Mutations in a minibinder designed against an archaeal DNA glycosylase

The target was a putative 3-methyladenine DNA glycosylase from Archaea, possibly represented here by a single domain.

Target sequence: MLELSRLSSTESWSTDRKLETQQGKVLPIKFYSRATLSVARDLLGKVLRVRDGRTWRSGYIVEDEAYLRDDPACHSYNGLTKRNQSMFKGPGTAYIYCIHQVHCINAVTRPGEAVLIRAIEPIQNIRSSTNGPGRLCRALGITRDKHDGLSFVDSKGLQIASDGKFAKFGLGVSPRVGISKAVDEPYRFFVEDNLYLSR

Starting 82-residue binder: QLTEEEEEELEEEIDDLLEELEEEYGENSEEVWEIRLVYEDLPDEEKPIYLKVVRAAREASGNGNIDVDEIYETYQEVIQEQ

Here is the predicted structure of the unmutated complex.
Amino acid sequence: MLELSRLSSTESWSTDRKLETQQGKVLPIKFYSRATLSVARDLLGKVLRVRDGRTWRSGYIVEDEAYLRDDPACHSYNGLTKRNQSMFKGPGTAYIYCIHQVHCINAVTRPGEAVLIRAIEPIQNIRSSTNGPGRLCRALGITRDKHDGLSFVDSKGLQIASDGKFAKFGLGVSPRVGISKAVDEPYRFFVEDNLYLSR
Amino acid sequence: QLTEEEEEELEEEIDDLLEELEEEYGENSEEVWEIRLVYEDLPDEEKPIYLKVVRAAREASGNGNIDVDEIYETYQEVIQEQ
Repeated sequence: MLELSRLSSTESWSTDRKLETQQGKVLPIKFYSRATLSVARDLLGKVLRVRDGRTWRSGYIVEDEAYLRDDPACHSYNGLTKRNQSMFKGPGTAYIYCIHQVHCINAVTRPGEAVLIRAIEPIQNIRSSTNGPGRLCRALGITRDKHDGLSFVDSKGLQIASDGKFAKFGLGVSPRVGISKAVDEPYRFFVEDNLYLSR
Repeated sequence: QLTEEEEEELEEEIDDLLEELEEEYGENSEEVWEIRLVYEDLPDEEKPIYLKVVRAAREASGNGNIDVDEIYETYQEVIQEQ
């Protein structure tokens, strides 16, 4: 009786054993606790992944933008607000904002500074476009309600990791996209010639 | 589906409109930033419709009482009528 019951239970309903194995090492807090421009460059080729029940959705980060504290285009330029509280929580925090159902995800580096993730190259379970900050969030199932304020370092369901599989690439640098302040600062970083770039 | 040429023309139209709005409302306009964020997220076939709603709202408002929430709601109503 016990042997049959244990085998049946183990095979059928062990949710922990049925979770998809994820390759790569979750980036530690010290990865984020650096100069924001360095983090923005080093995030390229890393895996952004989100847990969906027993599966994961994921992609390689191929485009991002840096926002510095003294930058008038940064959401924290005028200080702490109700909407940007996660931006002040510390390195490795996900800061997500939502405008008219468009969600955008940022990785916090220093209080009031962050890297906006703008595009990913699909890896697992992606069924819609990923060539834009709102598009990638929709494709991954990232929302402000579910994910804002989570730690990329400690969360079991929202992670950035290094899998060592992204091919060597040419680093692209340009001004940021879609901003009206500090428009000339070269704070956009991207994988040159990648098919999934937003621009 | 838009062709590559139609996409380029549309991008020029949005860039021109946003420049005009920035001249009217200032370089630091949160409204302009929100309009571009939504526009870039839209399916390509819906972008021309959104642009028309933005233009109509600007014309109705005159000097800068653009209501981004009303623009988005109007756009959604127009899409549902299509």

The target site comprised strand residues including Y97, I99, V102, C104, L116 and R118, a helical segment at P133–R135, and loops bearing H75, H100, V177–K181 and R199. All structures and binding effects described here are computed estimates that await experimental testing. Each variant was made from the running best and compared with it, and mutated residues always belong to the binder.

Variant 1. E34→L replaced a helix 2 glutamate lying against target I99, and K47→Y replaced a helix 3 lysine near the like-charged target R135. The pair ranked worse. No reliable binding pose emerged, so the cost could not be traced to either mutation.

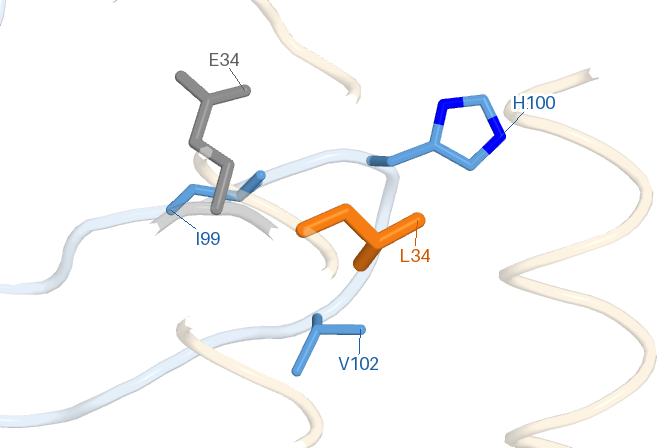
E34→L is shown near target I99, H100 and V102, with the old side chain gray, the new one orange and target residues blue. These views use one predicted model apiece and draw its polar contacts as dashes; some don't hold up in repeat predictions, and the text doesn't count them.

Variant 2. N28→S shortened a loop residue touching target K181, and K47→Y again removed the charge beside target R135. The calculation strongly disfavored this variant and could not place it with confidence. Suspicion fell on the shared K47→Y, although it was never tested alone.

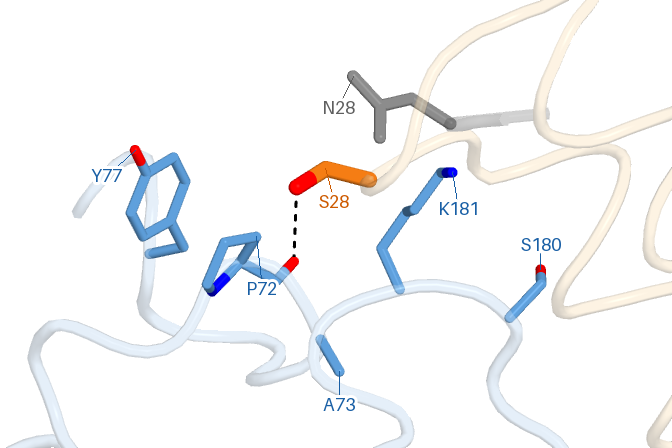
N28→S is shown near target P72, S180 and K181.

Variant 3. E27→L changed a loop residue whose backbone hydrogen-bonded to target S180. Predicted affinity increased, and this became the running best. L27 had no persistent target contact, while binder S29 took over from N28 against target K181. A shift in the loop may have helped, but the contacts offered no clear explanation.

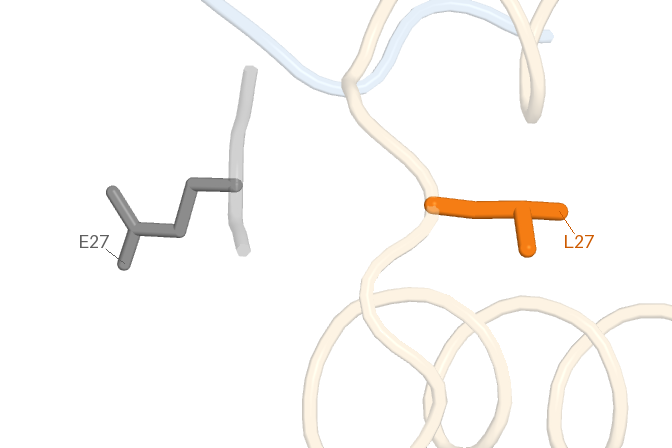
E27→L is shown with the old binder superimposed on the new pose and no target residue near enough to draw.

Variant 4. D41→A truncated a helix 2 aspartate that touched target V102 and G134, hydrogen-bonded to the R135 backbone and formed a salt bridge with R138. It underperformed in silico. A41 still touched target V102 and made a backbone hydrogen bond to R138. Losing the carboxylate's interactions probably mattered in this particular background.

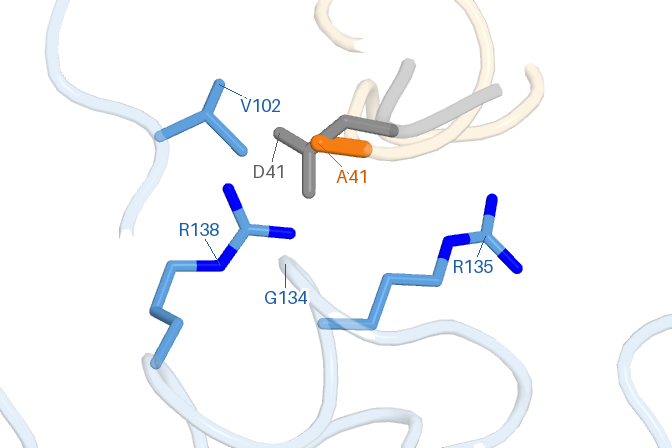
D41→A is shown with target V102, G134, R135 and R138.

Variant 5. E11→D shortened the salt-bridge partner of target R199, L37→S replaced a leucine resting on target I99, V102 and C104, and L42→N changed a residue whose backbone bonded to target R135. The combination ranked far worse and had no dependable pose. A small polar serine would cover that hydrophobic patch poorly, making L37→S a plausible but unproven cause.

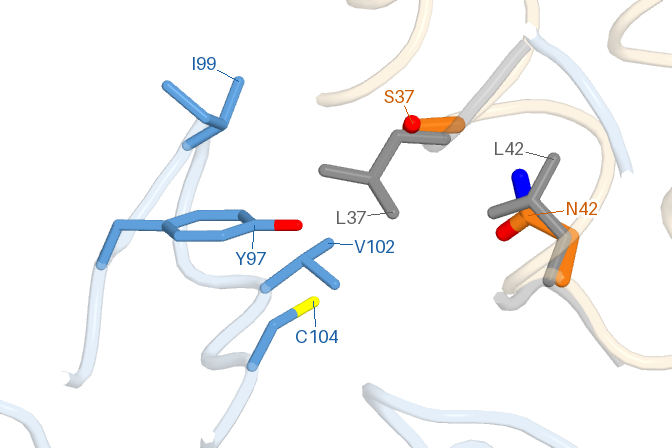
L37→S and L42→N are superimposed on the earlier pose, with target Y97, I99, V102 and C104.

Variant 6. E11→R reversed the charge paired with target R199, and W33→F reduced an aromatic side chain lying on target H75, Y97 and I99. The variant outperformed the running best in silico and replaced it. F33 retained the contact with target I99, while R11 sat near the like-charged R199. Binder R36 no longer approached target R199, and binder D44 lost its salt bridge to target R135. The smaller ring may have fitted better, although its contribution was not isolated.

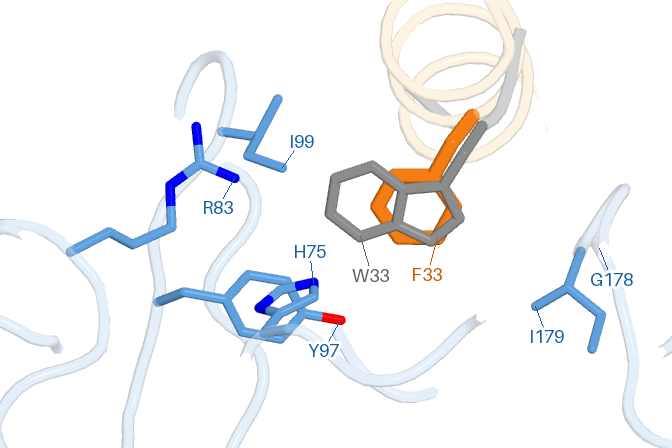
W33→F is shown with target H75, R83, Y97 and I99.

Variant 7. S29→A altered a serine that grazed target S180 and K181, and V38→I enlarged a valine touching target H100. Together they were predicted to weaken binding. A29 rested on target K181 and I38 on H100, but binder Y72 lost its hydrogen bond to the H100 backbone. Crowding by the larger isoleucine was one possible explanation.

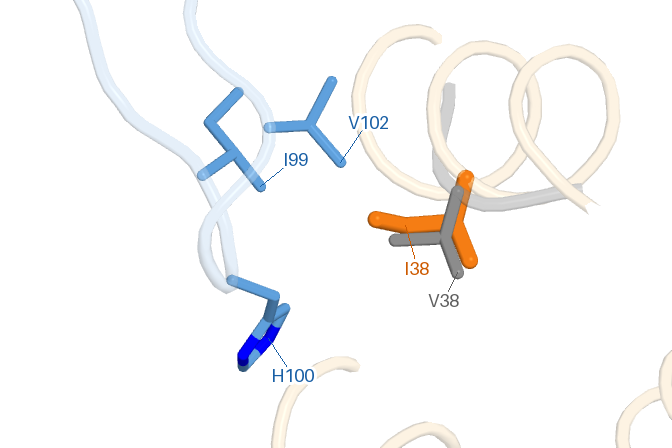
V38→I is shown beside target I99, H100 and V102.

Variant 8. R36→I replaced an arginine against target G178, D41→E lengthened the salt-bridge partner of target R138, and D69→A removed a hydrogen-bond partner of target H100. Predicted affinity decreased sharply. With three separate parts of the interface altered and no credible pose, the cause remained unresolved.

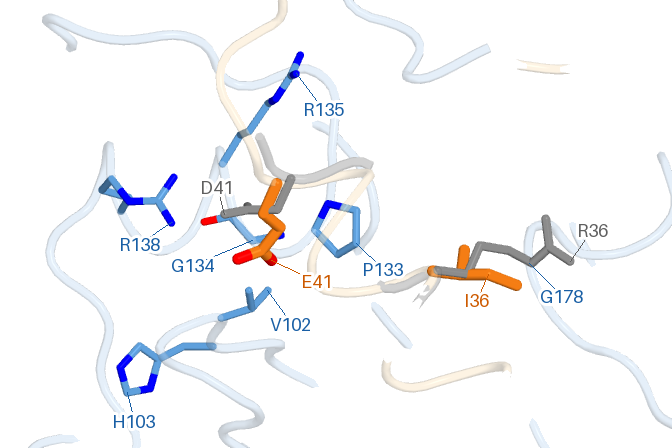
D41→E and R36→I are superimposed on the earlier pose, with target V102, R135, R138 and G178.

Variant 9. L42→Y changed the loop residue whose backbone bonded to target R135, and Y72→D replaced a helix 4 tyrosine that lay against target H100 and hydrogen-bonded to its backbone. This pair ranked far worse. Y42 kept the backbone bond, whereas D72 touched target H100 without hydrogen-bonding to it. New contacts from binder D44 to target R135 and binder V68 to target H100 did not compensate. Exchanging a broad ring for a small charged group may have been costly, though Y42 could also have contributed.

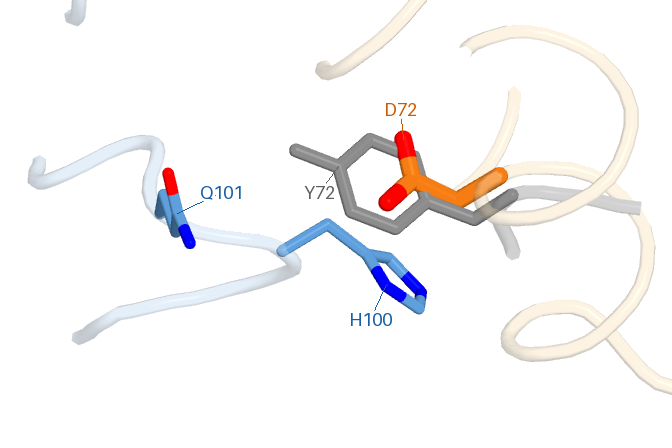
Y72→D is shown with target H100 and Q101.

Variant 10. E34→D shortened the glutamate on target I99, and R36→N neutralized the residue against target G178. The calculation favored the pair, which became the running best. D34 kept the contact with target I99 and hydrogen-bonded to Y97, while N36 stayed on G178. In helix 1, binder L18 gained contact with target G178, and binder E22 with target S180 and K181. Binder F33 left target I99, binder V38 left target H100, and binder Y72 lost its bond to the H100 backbone. The shorter side chains may have let the helices settle differently, with aspartate suitably placed for the target's tyrosine hydroxyl.

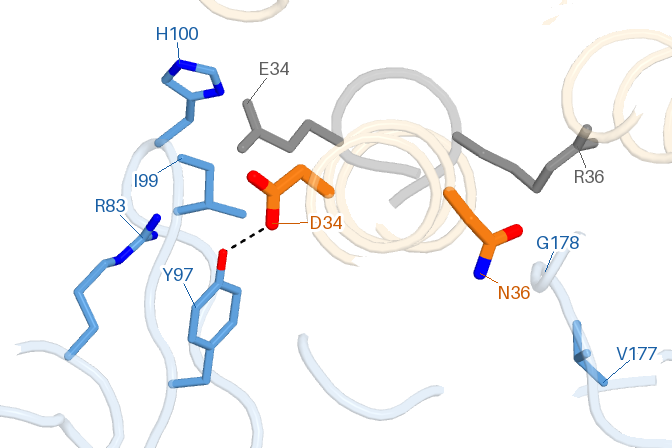
E34→D and R36→N are shown with target Y97, I99, V177 and G178.

Variant 11. R11→E restored an acid beside target R199, I35→L changed a residue without lasting target contact, and D41→A again removed the carboxylate engaging target R135 and R138. The set was predicted to strengthen binding and was carried forward as the running best. E11 touched target R199, A41 touched only target V102, and L35 stayed off the interface. Relief of charge repulsion at position 11 may have helped. Given variant 4, alanine at 41 was either offset by the other mutations or better tolerated in this background.

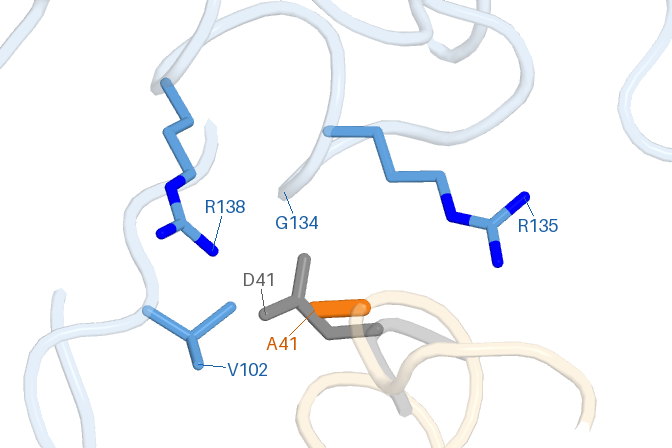
D41→A is shown with target V102, G134, R135 and R138.

Variant 12. T74→E added a charge at a helix 4 position with no stable target contact. Predicted affinity was essentially unchanged, and the running best was retained. E74 likewise stayed clear of the target, which probably explained the lack of effect.

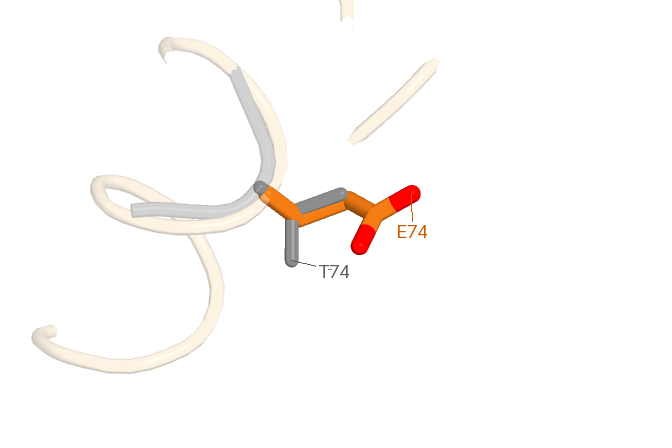
T74→E is shown with no target residue close enough to draw.

Variant 13. G64→K changed a loop residue outside the interface, and Y72→F removed the hydroxyl from the ring against target H100. The variant ranked about level with the running best and was not adopted. K64 made no lasting contact, and binder L18 left target G178. F72 still lay on target H100, suggesting that the ring sufficed.

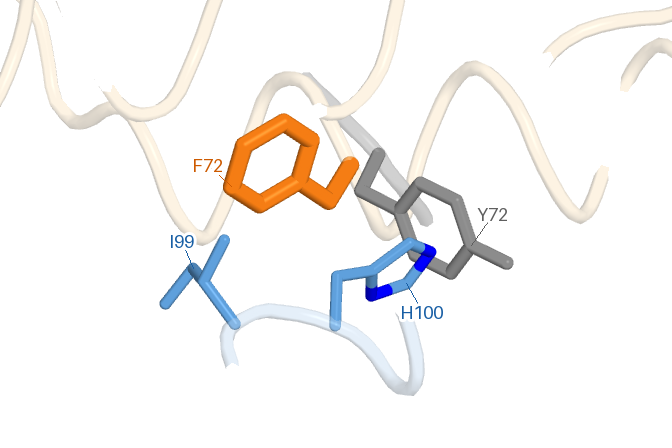
Y72→F is shown beside target I99 and H100.

Variant 14. Y72→F alone altered the tyrosine resting on target H100. The calculation showed no clear preference, so tyrosine stayed. F72 preserved the contact, although binder D69 lost its hydrogen bond to target H100. The hydroxyl appeared dispensable in this background.

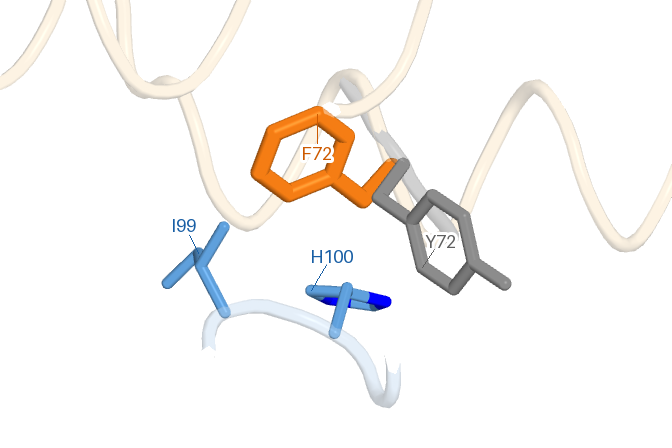
The single mutation Y72→F is shown with target I99 and H100.

Variant 15. E22→L removed a glutamate that touched target S180 and formed a salt bridge with K181, and D34→R replaced the hydrogen-bond partner of target Y97. The variant underperformed severely in silico, and its placement was uncertain. Losing two acids and adding an arginine probably suited this basic surface poorly, especially with target R83 near binder position 34.

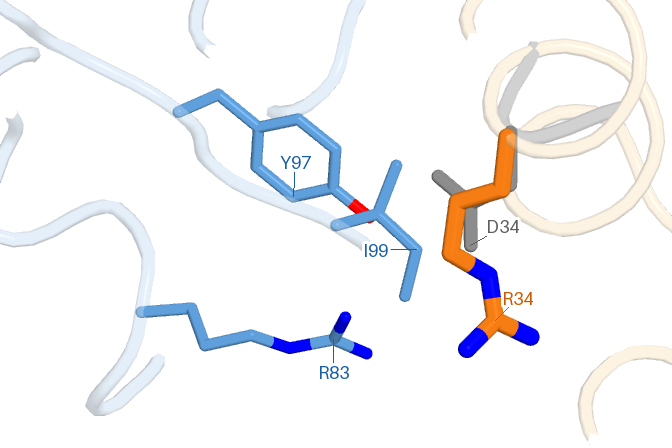
D34→R is superimposed on the earlier pose, with target R83, Y97 and I99.

Variant 16. V32→F enlarged a residue against target I179 and S180, and E40→D shortened a glutamate that formed a salt bridge with target R118 and a backbone hydrogen bond to R135. Predicted affinity decreased. F32 additionally reached target G178, while D40 kept the backbone bond but lost the salt bridge, probably for lack of reach. Binder L18 and F33 left target G178 and L116, respectively. New polar contacts from binder E11, A41 and Y72 to target R199, R138 and H100 did not offset these changes.

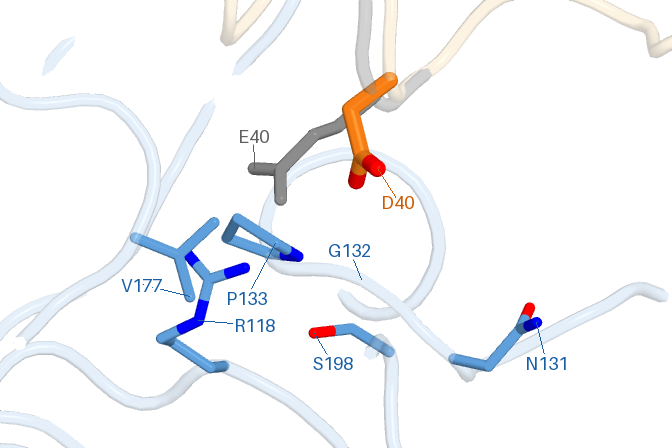
E40→D is shown with target R118, P133, V177 and S198.

The overall best was variant 11, which ranked far better than the start and had a confidently predicted interface. It carried E27→L, W33→F, E34→D, I35→L, R36→N and D41→A, with position 11 back at its original glutamate.

Final binder: QLTEEEEEELEEEIDDLLEELEEEYGLNSEEVFDLNLVYEALPDEEKPIYLKVVRAAREASGNGNIDVDEIYETYQEVIQEQ

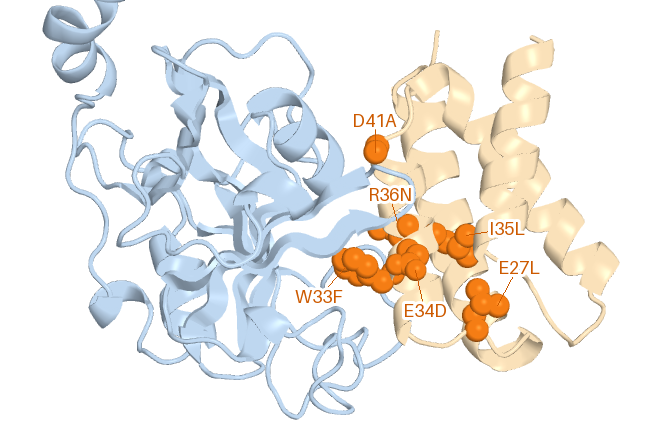
The final complex is shown with the target pale blue, the binder pale orange and side chains differing from the start as orange spheres.

The predictions favored a hydrophobic center on binder helix 2, with F33 against target H75, Y97, C104 and L116, and L37 against target Y97, I99, V102, C104 and P133. Beside it, the preferred design had a short acid at 34 bonding to target Y97, a neutral N36 on target G178 and a compact V32 on target I179 and S180. Acids met the surrounding basic residues: binder D15, E22, E30, E40 and D44 paired with target R199, K181, R83, R118 and R135, respectively. At target H100, either tyrosine or phenylalanine served at binder position 72, while the value of an acid at 41 remained dependent on context.

The calculations argued against a small polar residue at 37, arginine at 34, leucine at 22, aspartate at 40 or 72, and tyrosine at 47. Each was tested only alongside other mutations, so these cautions remain provisional.